Designing a minibinder for Flavobacterium nucleoid-associated protein SAMN05216269_10430

Target sequence: MDLMGMMGKLKETQQKIEDTKKRLDTVLIDEQSTDGLLKVTLTANRKIKSITIDDTLLEDKDQLEDYLILTLNKAIEKATKTNEAELDAVAKMDMPMIPGMDNLFK

Starting binder sequence: SEERDEKIKEAVHFVLWEVFVLIVTGEPSAEKLQKVIDFLEEKIEKIENDEDPDEEEEEIIEFLKIMIKILRLLLN

Backbone model:
């Protein structure tokens, strides 16, 4: 692969990653508390789409805050894992190792 | 000679491409990605501060800048 080919491949990969980041705004991640009283939906870009709170959680402000922290952090972790997996897959698909490169480590 | 300079330029771009592919496919942490970005930015700055950067140096800078853009997209 010559220099023009490598530059073109980098630019193509950059564009595909940008397109994938836009698509991840439509990929929904659902999470909930263990008892199901708090439910959240995020995009794979970690944008909050909805929060559903059972009325029983509204009776204790400190309890609601704890539920929010735990459930949102769990949702963010799940969204981050999905985000990273999708972007890594795109990067790996478009950037194959140049033939003979695996022999450099043997 | 001009022919020797072209062979050296292609070898440099080939090595940069292979190292970049290894980094991207190696599932690097956010910390490692940032360290690579910082290293690449330092190399660009060194070349840009040289007096009379030639056409080969400018092409390397463009190549590195695109690599940094990709790494930043992966970093979020």
């Amino acid at each position: 692969m010559d220099l023009m080919g490598m530059m073109g491949k980098l630019k193509e990969t950059q564009q595909k990653i940008e397109d994938t980041k836009k698509r991840l705004d439509t990929v929904l991640i659902d999470e909930q508390s263990t008892d199901g009283l708090l439910k959240v939906t995020l995009t794979a870009n970690r944008k909050i789409k909805s929060i559903t709170i059972d009325d029983t959680l509204l009776e204790d402000k400190d309890q609601l805050e704890d539920y929010l922290i735990l459930t949102l952090n769990k949702a963010i972790e799940k969204a981050t894992k999905t985000n990273e997996a999708e972007l890594d897959a795109v990067a790996k698909m478009d950037m194959p190792m140049i033939p003979g490169m695996d022999n450099l480590f043997k | 000679s001009e022919e020797r300079d072209e062979k050296i330029k292609e070898a440099v771009h080939f090595v940069l491409w292979e190292v970049f592919v290894l980094i991207v496919t190696g599932e690097p942490s956010a910390e490692k990605l940032q360290k690579v970005i910082d290293f690449l930015e330092e190399k660009i700055e060194k070349i840009e501060n040289d007096e009379d950067p030639d056409e080969e140096e400018e092409e390397i800078i463009e190549f590195l800048k695109i690599m940094i853009k990709i790494l930043r997209l992966l970093l979020n």

All structures and outcomes here come from a computed model, so they are plausible predictions that no experiment has checked.

What does the replacement H13Y do in the binder's first helix, where H13 rests against target L3? It is predicted to improve binding, and this mutant becomes the baseline. Y13 touches the same leucine. Its larger ring may cover that nonpolar side chain better, though the contacts alone do not explain the gain.

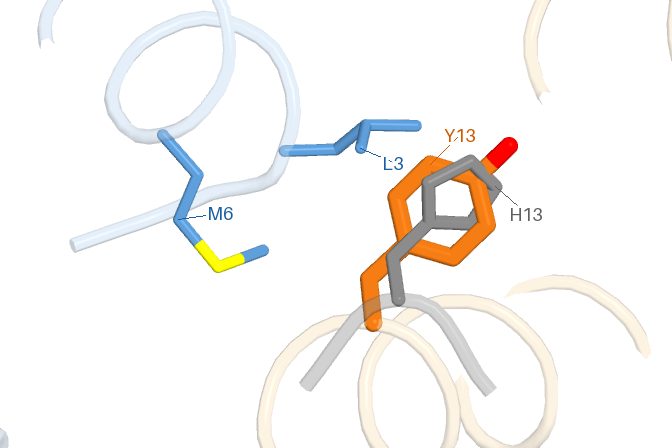
H13Y is shown near target L3 and M6, with the old side chain in gray, the new one in orange and target residues in blue. Each close-up shows one of several predicted models, with close polar atoms joined by dashes; the text counts only contacts that most of the models share.

What follows from E10P, V19A and P28R together? In the first helix, E10 only grazes target D2 and M6 and V19 has no lasting contact, nor does P28 in the following loop. Predicted binding improves, and all three join the baseline. The binder shifts: P10 meets target L3 as Y13 leaves it, A19 touches target M101 and F105, and R28 forms salt bridges with target E84 and D88. Pairing a positive side chain with this acidic patch probably helps, but the three share the credit.

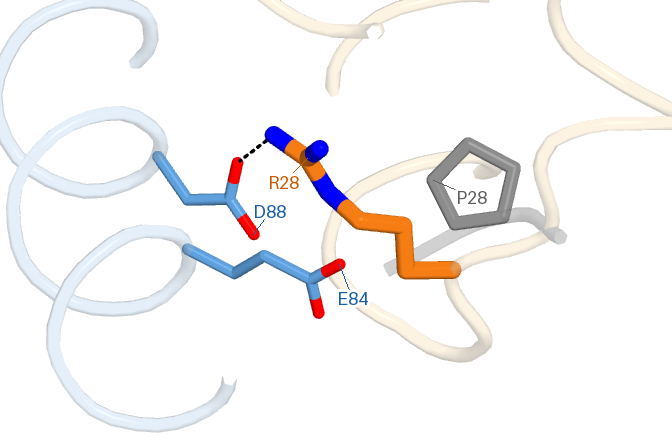
P28R is shown with target E84 and D88, the old binder overlaid on the new pose.

How do F14W and L74I fare, given that F14 in the first helix touches target M6 and L74 in the third touches target L87? The pair is predicted to impair binding and is dropped. W14 now meets target M1, and I74 meets target I17. Both stay hydrophobic but change partners, so shape may be at issue in either place.

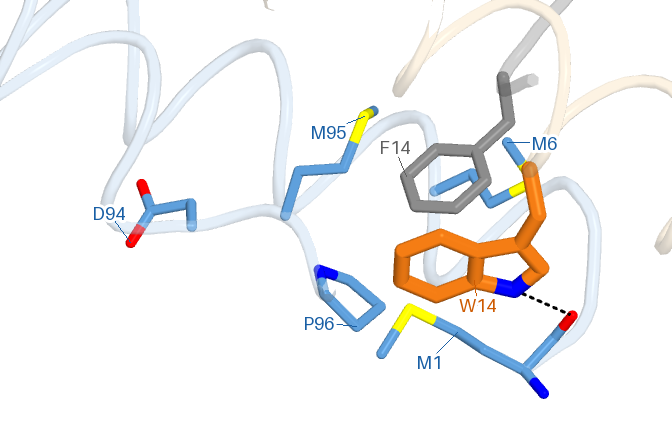
F14W is shown with target M1, M6 and M95, the old binder overlaid on the new pose.

Does I66L matter in the third helix, where I66 lies against target M7, L10 and K11? Predicted binding is about the same, so I66 stays. L66 keeps those partners and adds target Q14, while a few contacts elsewhere come and go. This site seems to accept either of these equally sized hydrophobic side chains.

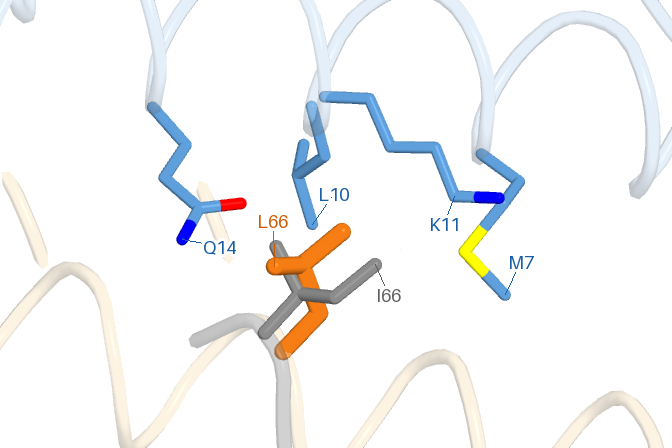
I66L is shown with target M7, L10, K11 and Q14.

What about K9R, M67I and K69N? K9 in the first helix has no stable partner, while in the third helix M67 touches target L10 and K69 touches target Q14. The model predicts impaired binding, and the baseline stands. The binder shifts, yet R9 still finds no partner and I67 and N69 keep the old ones. These contacts do not reveal which replacement is costly.

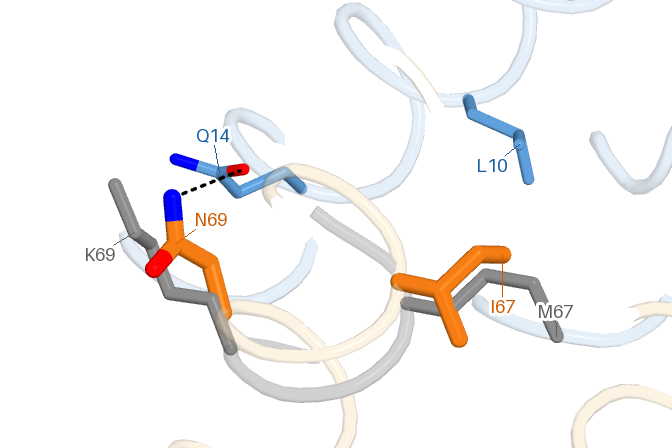
K69N and M67I are shown with target L10 and Q14.

What happens with E59W, K69H and N76T? In the third helix, E59 touches target L3 and K69 target Q14; just beyond it, N76 hydrogen-bonds to target K21 and N83 and makes a backbone hydrogen bond with target R46. Binding is predicted to be essentially unchanged, and none is kept. In a shifted pose, W59 adds target M7 and H69 hydrogen-bonds to target E18, but T76 only brushes target K21 and R46. Gains and losses may cancel.

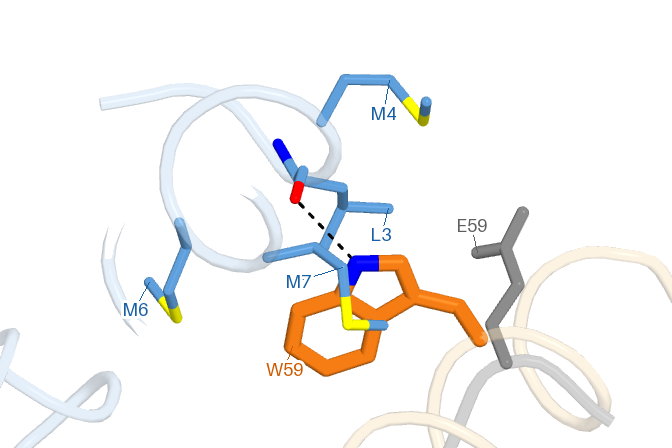
E59W is shown with target L3, M4, M6 and M7.

What is the effect of A11L, at a first-helix alanine that scarcely reaches target M6? It is predicted to impair binding, so A11 remains. L11 reaches target F105, while binder P10, F14 and V15 lose their contacts with target L3, M6 and M101, respectively. The extra bulk may disturb how this helix sits.

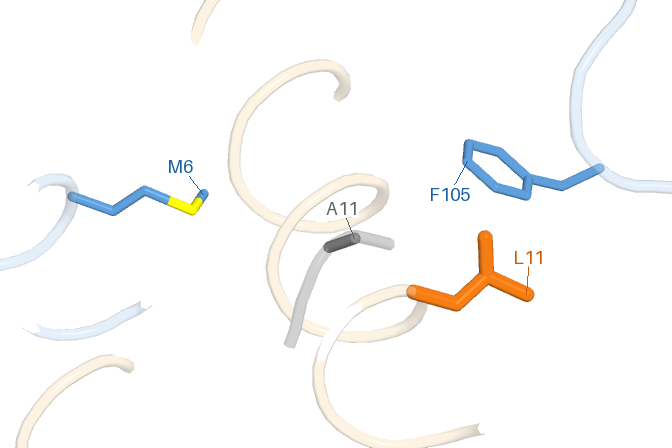
A11L is shown with target M6 and F105.

Consider E62K and I70A in the third helix: E62 touches target M7 and forms a salt bridge with target K11, and I70 lies against target L10, T13 and Q14. What results? A large impairment of binding is predicted, and both are discarded. The model cannot place this mutant reliably, so its contacts are unknown. Lysine could repel target K11, and alanine could leave a gap against the target helix.

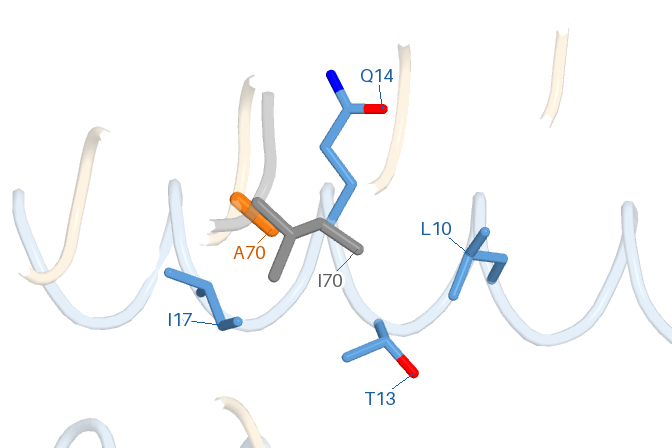
I70A is shown with target L10, T13, Q14 and I17.

How does the third helix respond to F63M, L73N and L74W? F63 covers target L3, M6, M7 and L10, and L74 touches target L87. L73 rests on target I17, E18 and K21, with a backbone hydrogen bond to that lysine. Predicted binding is severely impaired, and the baseline is retained. No dependable pose emerges. Polar asparagine at a hydrophobic contact and crowding by tryptophan are both possible causes.

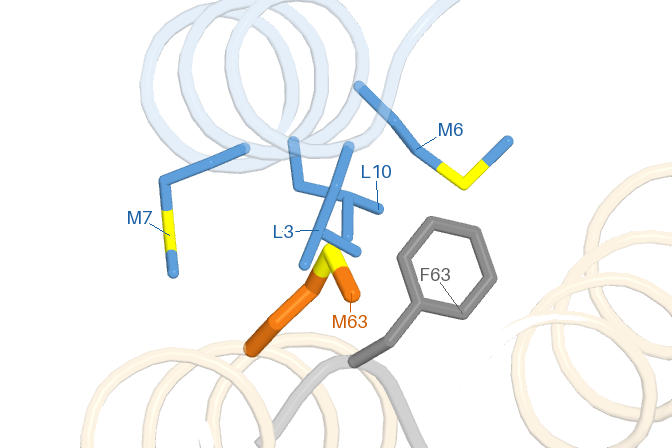
F63M is shown with target L3, M6, M7 and L10.

And L73F alone, at the same leucine beside target I17, E18 and K21? This too is predicted to impair binding greatly, so L73 stays. The binder's placement becomes uncertain. Since phenylalanine is also hydrophobic, the likely lesson is that this site needs leucine's size and shape as well as its nonpolar character.

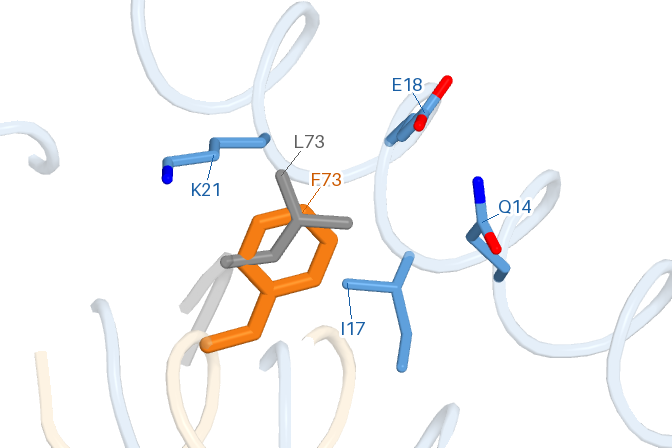
L73F is shown with target Q14, I17, E18 and K21.

What comes of A19L, F63I and L73Q? A19 touches target M101 and F105, F63 covers the target patch from L3 to L10, and L73 meets target I17, E18 and K21. The combination is predicted to impair binding and is set aside. The binder shifts, L19 moves to target M95, and I63 retains only target L3 and M7. Q73 keeps target I17 and the backbone bond to target K21, and hydrogen-bonds to the backbone of target Q14. That new bond may not repay the lost leucine, though no replacement is isolated here.

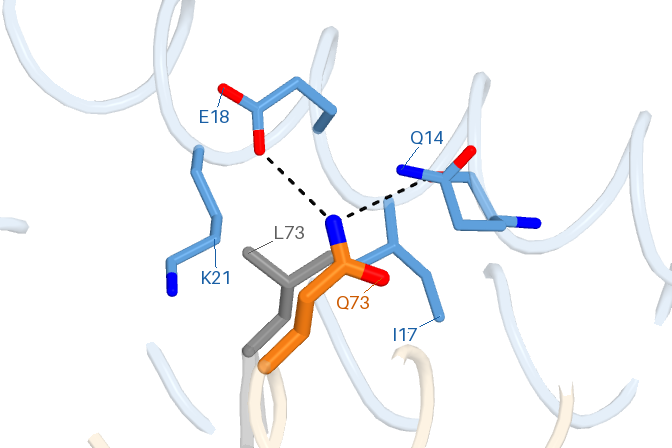
L73Q is shown with target Q14, I17, E18 and K21.

What does R28L do in the loop, where R28 forms salt bridges with target E84 and D88? The prediction is impaired binding, and R28 is kept. L28 has no lasting target contact, and the binder shifts. Leucine cannot pair with carboxylates, so this single replacement suggests that the arginine's charge contributes.

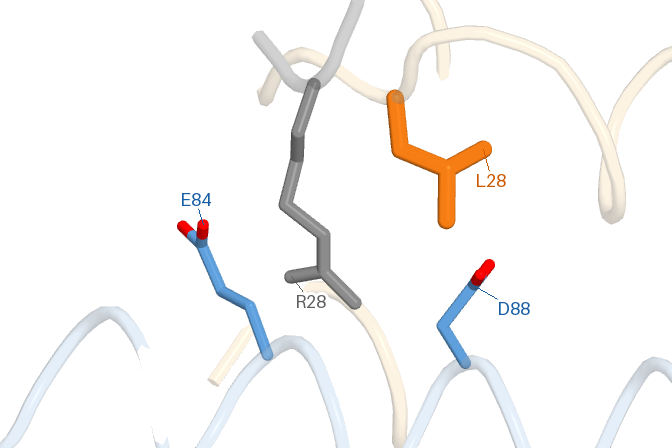
R28L is shown with target E84 and D88.

How about A11E and A19L, at first-helix alanines that respectively graze target M6 and touch target M101 and F105? Together they are predicted to impair binding, and neither is adopted. The pose changes, and neither new side chain holds a target contact. Small residues may let this helix settle closer to the target, though the two effects cannot be separated.

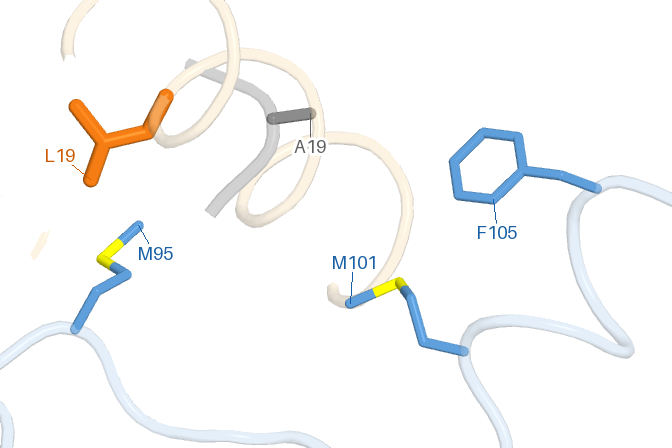
A19L is shown with target M95, M101 and F105.

What is expected of E62T and L73R, with E62 paired to target K11 and L73 lying against target I17, E18 and K21? Binding is predicted to be strongly impaired, leaving the baseline as it is. The model settles on no trustworthy arrangement. Threonine cannot make the salt bridge, and a long, charged arginine probably fits the leucine's site poorly.

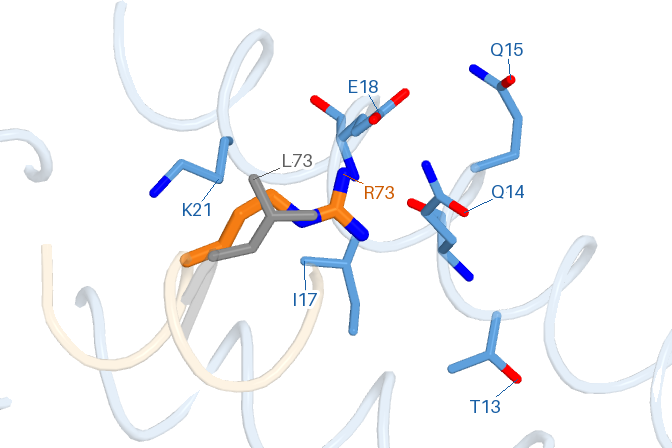
L73R is shown with target Q14, I17, E18 and K21.

What if F14R, R28Y and E62I are combined? F14 touches target M6, R28 pairs with target E84 and D88, and E62 pairs with target K11. The model predicts a major impairment of binding, and the mutant is dropped. Its position on the target is unresolved. Removing the charged partners of both target sites while putting a charge beside a methionine offers several possible causes.

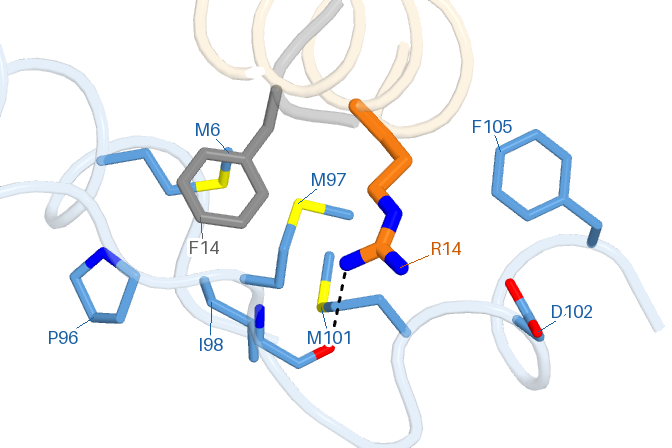
F14R is shown with target M6, I98, M101 and F105.

Where do F63I and K69N lead, starting from F63 on target L3, M6, M7 and L10 and K69 on target Q14? This pair is predicted to improve binding and becomes the baseline. I63 keeps its partners except target L10, and N69 still touches target Q14. As the binder shifts, its W17 gains target M101 and its F20 gains target M95 and I98. The smaller side chains may allow better seating, but similar contacts arose in mutants that did not improve, so the explanation is incomplete. Each replacement also appeared earlier in an impaired mutant, which shows that a group's result need not apply to each member.

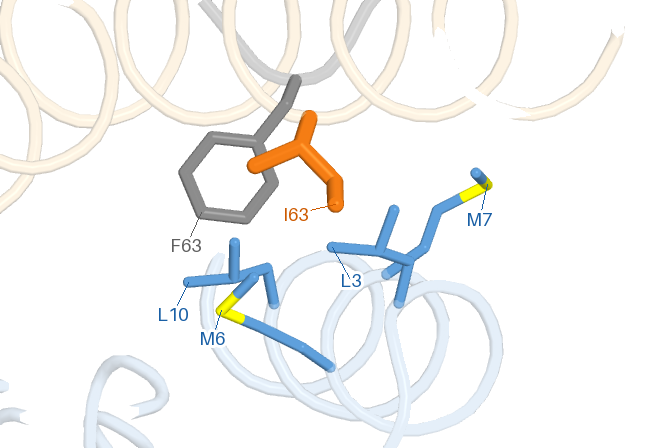
F63I is shown with target L3, M6, M7 and L10.

What does F20N do in the first helix, where F20 now lies against target M95 and I98? It is predicted to impair binding, and F20 stays. N20 hydrogen-bonds to the backbone of target P96 but gives up both hydrophobic partners, and binder V24 loses target M95. The polar bond probably cannot make up for the ring's coverage of this greasy loop.

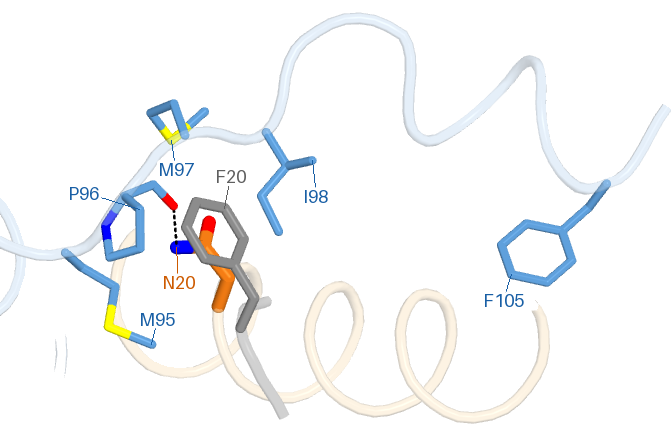
F20N is shown with target M95, P96 and I98.

How does F20N fare alongside K46E and M67I? F20 touches target M95 and I98, K46 in the second helix has no steady partner, and M67 touches target L10 and M95. Predicted binding is impaired, so the baseline holds. N20 touches target M95 and bonds to the backbone of target P96, E46 makes no lasting contact, and I67 keeps only target L10. Losing the ring is a likely cause, since F20N alone was also unfavorable.

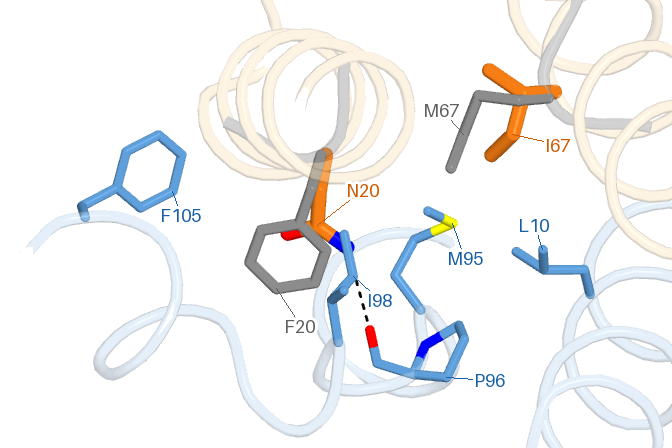
F20N and M67I are shown with target L10, M95, P96 and I98.

The best design carries E10P, H13Y, V19A, P28R, F63I and K69N. It is predicted to bind far better than the start, and its modelled interface is confident.

Final binder sequence: SEERDEKIKPAVYFVLWEAFVLIVTGERSAEKLQKVIDFLEEKIEKIENDEDPDEEEEEIIEILKIMINILRLLLN

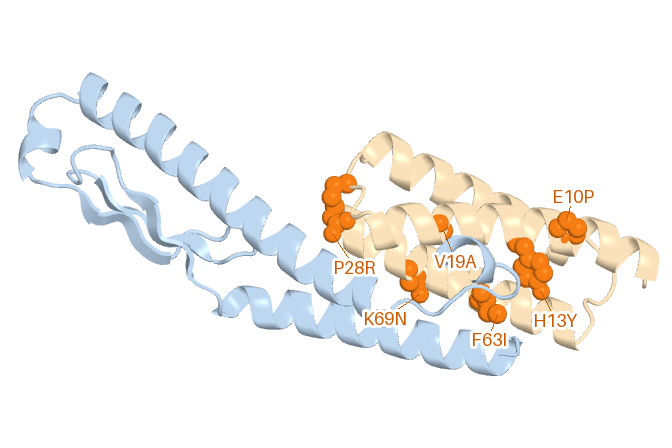
The whole final complex is shown with the target in pale blue, the binder in pale orange and the side chains that differ from the start as orange spheres.

The predictions favor a binder that covers two largely hydrophobic parts of this target. Along the target's first helix, binder I63, I66, M67, I70 and L73 supply nonpolar side chains from target L3 to K21. Position 66 accepts isoleucine or leucine, whereas every mutant lacking L73 fares worse. At the target loop, binder L16, W17, F20, I23 and V24 cover target M95, I98 and M101, with phenylalanine favored over asparagine at 20.

Among polar residues, the predictions favor arginine at binder position 28, facing target E84 and D88, and asparagine at 69 when paired with I63. Binder E62 looks worth keeping, although it was never replaced alone and its salt bridge is absent from the final model. They disfavor a bulky ring at binder position 73, enlarging the alanine at 11 and possibly at 19, and trading hydrophobic coverage for a hydrogen bond.